Interviewer: What is the target?

Designer: Dihydroneopterin aldolase, a folate pathway enzyme, from unclassified Sorangiineae, possibly just one domain of it. The binder is an antibody Fv. Nothing here is measured: every structure and every effect on binding is a model's prediction.

Interviewer: The target sequence is: MDERTTLADARQRLRHVFIRDLMVPCFIGVPAPEREQAQRLRINLDLAVREEPGPLADELHSVVDYEKIVKKTRACVRNAHVKLLETLAEQIMAICLEDARVHLARVRLEKLDVFPDSTAGIEIERHGAALGTPDLQRRAEPG

The starting binder is: VH: DVQLQESGPGLVKPSQSLSLTCTVTGYSFSKVLAWNWIRQFPGNELEWMGYISIDGITYYNPSLKSRISITRDTSKNQFFLQLNPVTTEDTATYYCARSLLAFFYFDYWGQGTLVTVSA VL: DIKMTQSPSLMSASPGEKVTMTCSASSSIEEIYWYQQKPRSSPKPWIYLTDDLDSGVPARFSGSGSGTSYSLTISSMEAEDAATYYCQQGERFPVTFGAGTKLEIK

A model of the two together, with the target as the first chain:
Amino acid sequence: MDERTTLADARQRLRHVFIRDLMVPCFIGVPAPEREQAQRLRINLDLAVREEPGPLADELHSVVDYEKIVKKTRACVRNAHVKLLETLAEQIMAICLEDARVHLARVRLEKLDVFPDSTAGIEIERHGAALGTPDLQRRAEPG
Amino acid sequence: DVQLQESGPGLVKPSQSLSLTCTVTGYSFSKVLAWNWIRQFPGNELEWMGYISIDGITYYNPSLKSRISITRDTSKNQFFLQLNPVTTEDTATYYCARSLLAFFYFDYWGQGTLVTVSA
Amino acid sequence: DIKMTQSPSLMSASPGEKVTMTCSASSSIEEIYWYQQKPRSSPKPWIYLTDDLDSGVPARFSGSGSGTSYSLTISSMEAEDAATYYCQQGERFPVTFGAGTKLEIK
């Protein structure tokens, strides 16, 4: 029943863009300077992207640039100076939601090397801001 | 329209405390952001001093050790630098700057405030 | 600490000339960042993740490199490009900057 929220949806004009099984070495929960004990992090990203009216132009700027999202996500994990997987997931979510055309994003992070016979992880889902992002500024409205 | 603005005294005596405030407008603090202090010496060398997150997590340049403290007041959208004690070698232009916790790429900078440490 | 070394410290270029400046890291890193600073102004974000131009940066700018060796290139110098450019790493604490390359127009 919870899978009724679809990422591709013709009625809402949503396209599904995704990254599957991005594997990155990770030091979350490992204090520096013990970085040689990296564990594998498996990342799955799912984006519901608004379709523009009219025909799709065959140009990179007309679609969400998933290669840039992957590059930023790798850098995010590599440079992570945070202790919690939940915090890392929110940082990756911010990357996914940078393009205003992203209506909804799902971020799944799985630590593969914590247990020999299981994986542990987190999955979060967030809606993108409305066009113009007005609600983020309402509570602290600038003079 | 995110803006950062430094404020505080421009002149401080050696052995005393330097205190600066960064005021952020046009954006609220969030969990994915780091709020940084960076200074630029008279010879134009840049030094990252440290950061604070909205949750109060700090990380300081080891070169500043116990002399530095960064704090925040989320109700006022402000964060603060204290450096104690100071010497004339702490004379610099002080900037506050925003980054993500994931990327220490500083996408918004304040205008900077010159602090002179002299007798 | 990772030391970032920029070369040259000062250079001049005529309009239309190709400009290349370098940034080396004392240990291997994956990505660097560049800032443009004009007199009496704060540094401006310019290039992130080695080769991605920040918003509003002219297409004549490019970045490249890996490991310990990185560069910023201007394909055709314009007068507005005269500034000091700083490279920076944020992969390992403390965050460190290069000493800058001052670029002047001839």

Where is the site?

Designer: On two helical stretches and the loop between them. One runs from K68 to N79 and is rich in positive charge, the loop holds H81 and V82, and the other includes L88 and Q91. Target residues have no prefix, H: and L: mark the binder's heavy and light chains, and numbering is sequential along each chain.

Interviewer: In the first step, is H:F103Q/L:L49P/L:D51N predicted to weaken or strengthen the association?

Designer: Weaken it greatly. In the starting design, H:F103 in CDR-H3 rests against A75. In CDR-L2, L:L49 lies against K71 and K72, with a backbone hydrogen bond to K71, and L:D51 forms a salt bridge with K71. The variant has no reliable pose. Losing a ring, constraining the backbone and removing a charge could each contribute.

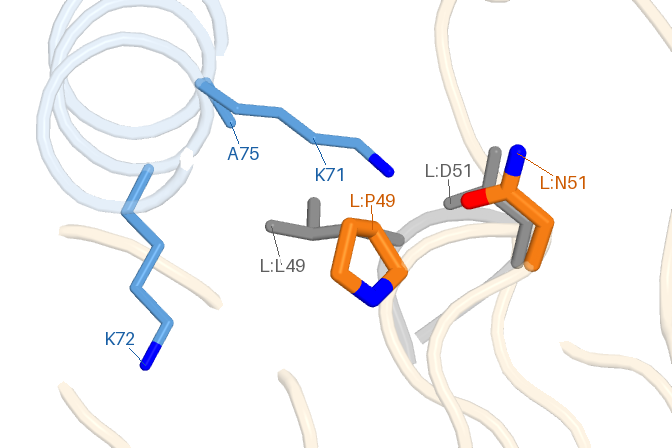
L:L49P and L:D51N laid onto the earlier pose near K71, K72 and A75, with old side chains gray, new ones orange and target residues blue. Dashes in these pictures mark polar contacts in a single prediction; only those that persist from model to model count as bonds in the text.

Interviewer: Does L:E30P compromise predicted binding relative to the current lead?

Designer: Yes, it does. L:E30 in CDR-L1 lies against R78, and with proline the model cannot place the binder confidently. An acid probably suits that arginine better, and proline may also strain the loop.

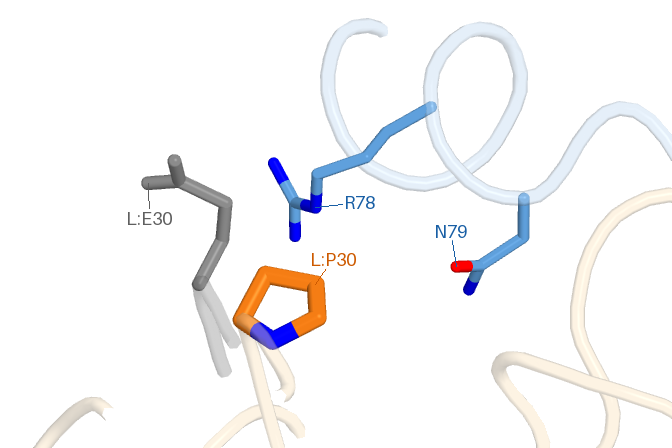
L:E30P beside R78 and N79.

Interviewer: Does the model say H:S28T/L:L49T/L:E91D raises, lowers or preserves binding?

Designer: Lowers it sharply, leaving no dependable pose. H:S28 in CDR-H1 has no steady contact, while L:E91 in CDR-L3 touches N79. Threonine at L:49 offers less nonpolar surface to the stems of K71 and K72, a plausible cost, but the replacements cannot be separated.

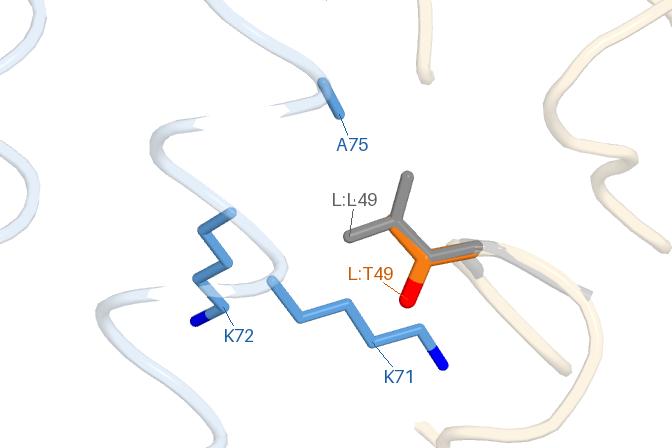
L:L49T laid onto the earlier pose near K71, K72 and A75.

Interviewer: What is the predicted effect of H:G26R/H:V32S/L:E31I?

Designer: Negative, and strongly so. In CDR-H1, H:G26 has no steady contact, but H:V32 sits against E90 and Q91. L:E31 in CDR-L1 pairs with R78. The variant gives up a nonpolar side chain and a salt bridge together, which may be why its placement is uncertain.

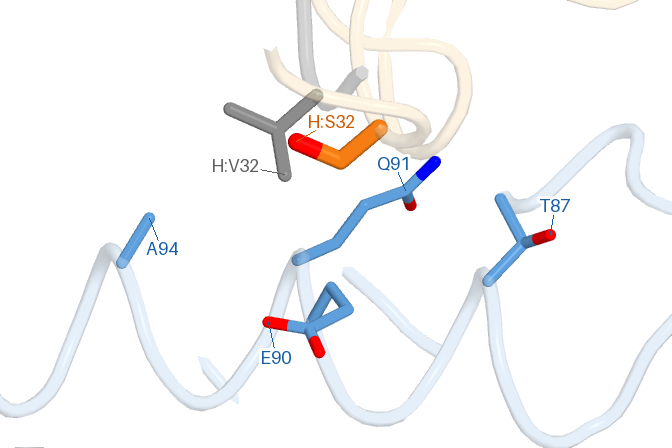
H:V32S near T87, E90, Q91 and A94.

Interviewer: Should I expect L:Y33P to leave binding intact, or change it?

Designer: Expect a large change for the worse, with no trustworthy pose. L:Y33 in CDR-L1 only grazes N79, so that contact explains little. Proline may disturb the backbone or remove support for neighboring loops.

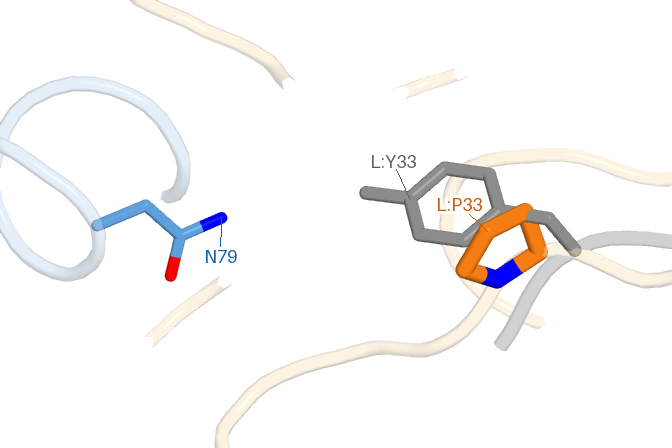
L:Y33P beside N79.

Interviewer: Does H:A102L weaken or strengthen the modelled association?

Designer: Strengthens it, and it becomes the current lead. This CDR-H3 alanine touches C76 and Q91, with a backbone hydrogen bond to Q91. Leucine keeps all that and also reaches V82 and L88, apparently filling a hydrophobic recess. The pose shifts, bringing H:Y51 and H:Y59 against H81, with a hydrogen bond from H:Y51. L:E31 loses its bridge to R78, and L:E91 leaves N79.

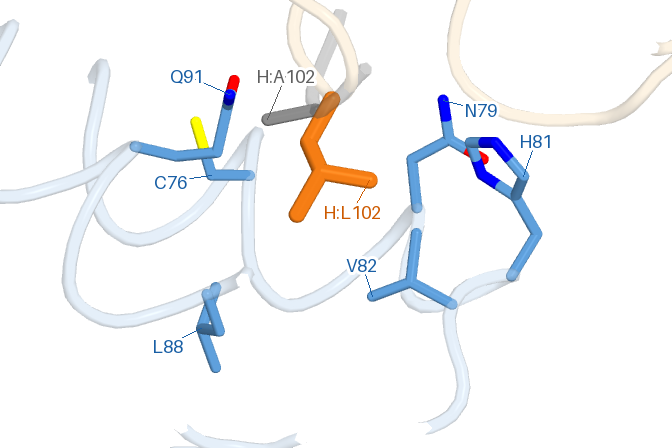
H:A102L among C76, N79, H81, V82, L88 and Q91.

Interviewer: Does H:F103L/H:F104P/L:F93Y compromise predicted binding?

Designer: No, it roughly matches the current lead, which stays. H:F103 now touches K72 and A75, and leucine keeps only K72. Next door, H:F104 rests on H81, whereas proline just brushes N79. In CDR-L3, tyrosine at L:93 retains the H81 contact and adds N79. The pose shifts and L:Y48 leaves K68. Gains and losses may be cancelling.

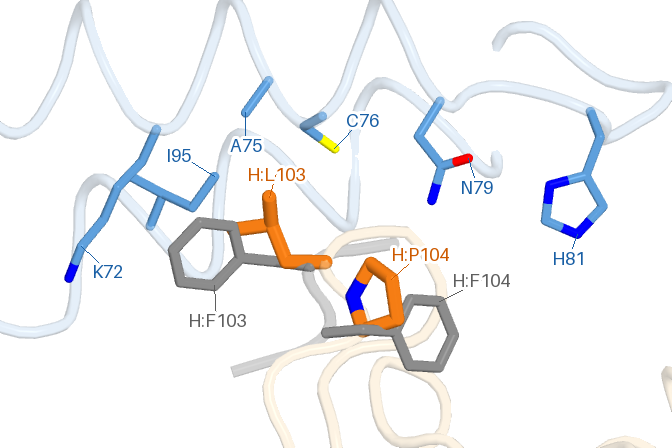
H:F103L and H:F104P near K72, A75, C76, N79, H81 and I95.

Interviewer: Is L:D54E computed to raise, lower or preserve binding?

Designer: Lower it. Neither acid at this CDR-L2 position touches the target steadily, yet H:Y51 and H:F104 lose their contacts with H81. Nothing local explains that distant effect.

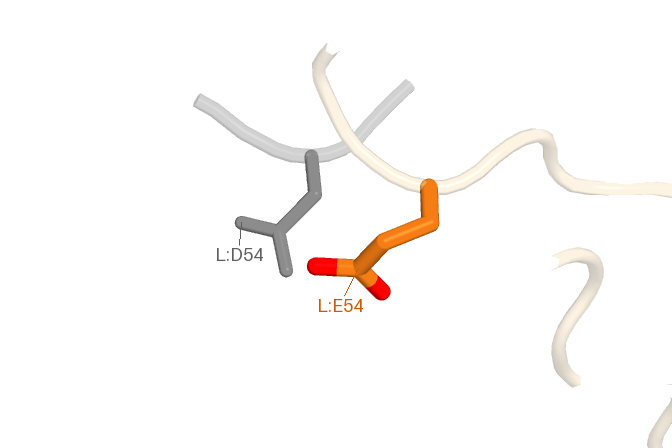
L:D54E, with no target residue close enough to draw.

Interviewer: And the predicted effect of L:E91T?

Designer: Negative, by a wide margin. In the current lead, L:E91 lies along R78 and forms a salt bridge with it. Threonine is short and neutral, and the variant has no convincing pose, suggesting that this charge pair helps anchor the light chain.

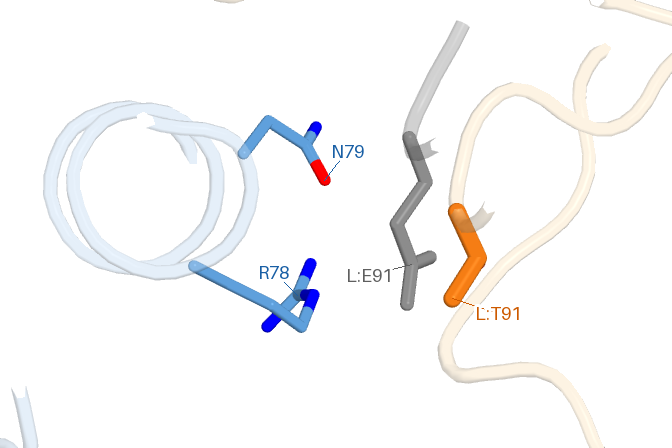
L:E91T beside R78 and N79.

Interviewer: Should I expect H:Y27H/L:G90L/L:E91D to change binding or leave it intact?

Designer: Expect a change for the better, and this becomes the current lead. Aspartate at L:91 keeps the bridge to R78, though it no longer lies along it. In CDR-L3, L:G90 only skims N79, while leucine there makes a backbone hydrogen bond to it. H:Y27 in CDR-H1 brushes the target's tail, and histidine makes no steady contact.

The pose shifts, so H:L100 meets I95, H:L101 meets Q91 and H:L102 meets H81. H:F104 leaves H81, L:Y48 stops leaning on K68, and L:L49 loses its hydrogen bond to K71. CDR-H3 may be better seated, but no single replacement can take the credit.

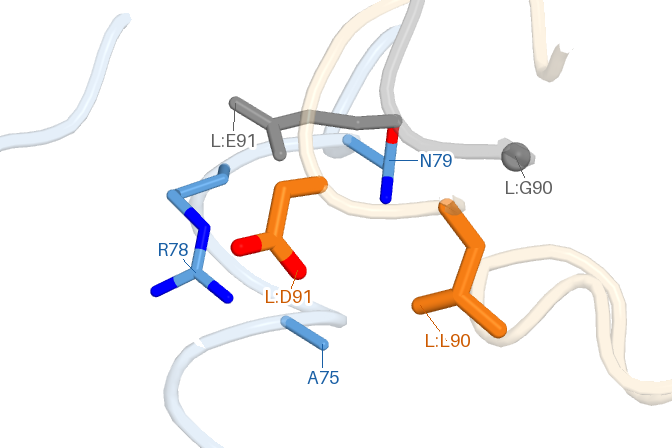
L:E91D and L:G90L near A75, R78 and N79.

Interviewer: Is H:F103L/L:E30P/L:D54E predicted to weaken or strengthen the association?

Designer: Weaken it greatly. Leucine at H:103 gives up K72 and only grazes A75 and N79. Proline at L:30 touches R78 but cannot keep the salt bridge L:E30 now makes, and L:54 still has no steady contact. H:L100, H:L101 and H:L102 lose their latest contacts. New bridges from L:E31 to R78 and L:D51 to K71 apparently do not compensate.

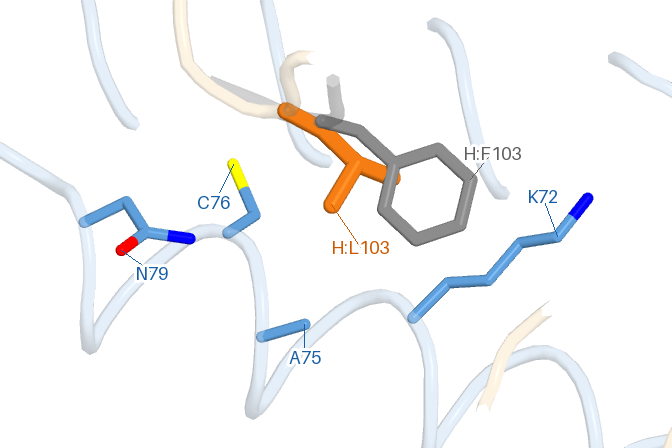
H:F103L near K72, A75, C76 and N79.

Interviewer: Does H:F103L alone compromise predicted binding?

Designer: Yes, though less severely. Leucine keeps K72 but loses A75, while H:L100 leaves I95 and L:E30 loses its bridge to R78. The broad ring probably covers this helix better. The earlier neutral result involved other replacements and a different lead.

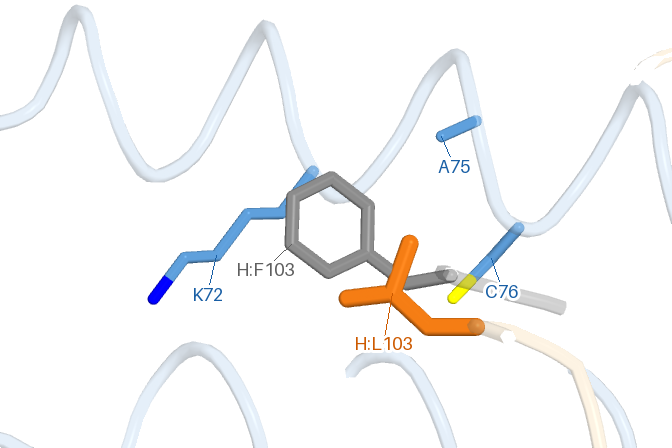
H:F103L beside K72, A75 and C76.

Interviewer: Does H:Y59Q raise, lower or preserve modelled binding?

Designer: Preserves it, roughly, so the current lead stays. This CDR-H2 tyrosine rests against H81, which glutamine scarcely reaches. H:Y51 and H:L102 also stop leaning on H81, but H:L33 and H:D107 pick up L136 and R138, respectively, in the target's tail, perhaps offsetting the loss.

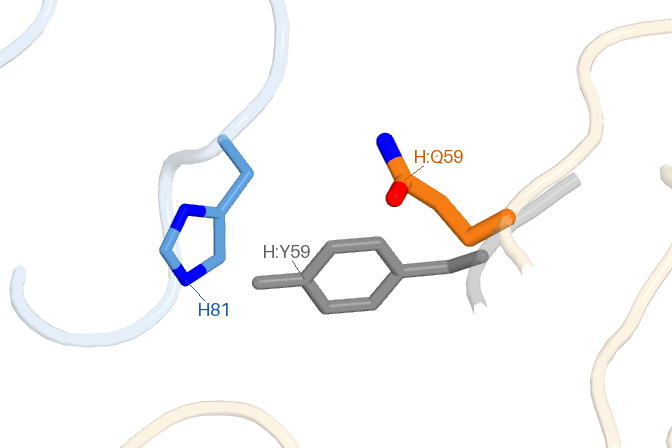
H:Y59Q beside H81.

Interviewer: What is the predicted effect of L:D52S?

Designer: Neutral, and it is not carried forward. L:D52 in CDR-L2 lies against K68 and forms a salt bridge, whereas serine hardly touches it. That pair may contribute little because it sits at the edge of the site, where water competes.

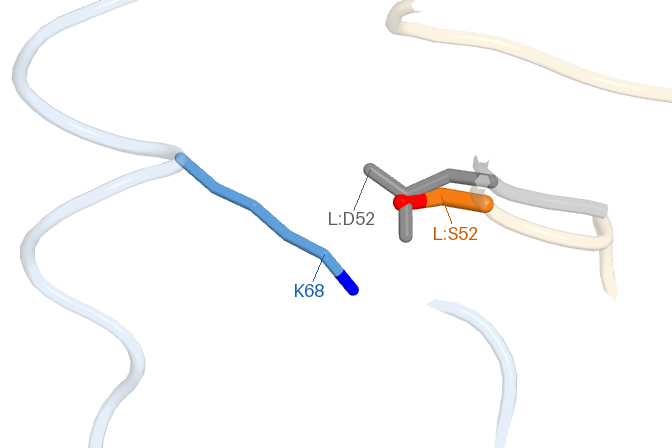
L:D52S beside K68.

Interviewer: Which design is best overall?

Designer: The one carrying H:Y27H/H:A102L/L:G90L/L:E91D. It is predicted to bind far better than the start, with a confidently modelled interface.

Its sequence is: VH: DVQLQESGPGLVKPSQSLSLTCTVTGHSFSKVLAWNWIRQFPGNELEWMGYISIDGITYYNPSLKSRISITRDTSKNQFFLQLNPVTTEDTATYYCARSLLLFFYFDYWGQGTLVTVSA VL: DIKMTQSPSLMSASPGEKVTMTCSASSSIEEIYWYQQKPRSSPKPWIYLTDDLDSGVPARFSGSGSGTSYSLTISSMEAEDAATYYCQQLDRFPVTFGAGTKLEIK

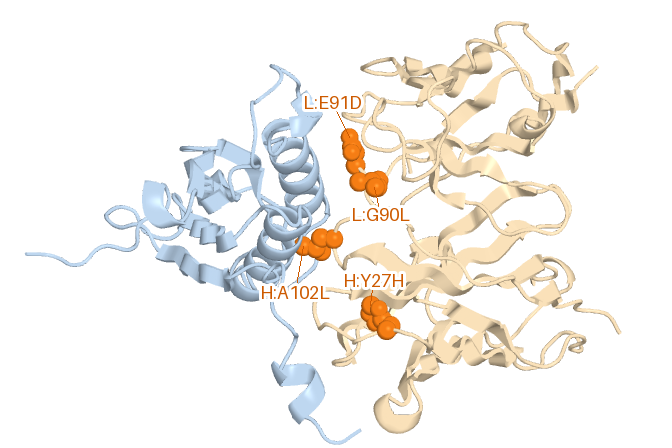
The whole final complex, with the target pale blue, the binder pale orange and side chains that differ from the start as orange spheres.

Interviewer: What does this target want from a binder?

Designer: The predictions favor a hydrophobic CDR-H3 flanked by acidic light-chain residues. H:102 does better as leucine than alanine, reaching C76, V82 and L88 while its backbone bonds to Q91. H:103 prefers phenylalanine to leucine over K72 and A75. R78 favors an acid at L:91, either glutamate or aspartate, and glutamate at L:30.

The best model also places H:L100 at I95, H:V32 at E90 and A94, H:Y51 at H81, L:L49 along the lysines and the backbone of L:L90 at N79, though their separate contributions are unknown. H:59 and L:52 look more forgiving.

The predictions argue against proline at L:30 or L:33, removing the charge at L:91, and assuming that a conservative replacement outside the interface, such as L:D54E, is harmless.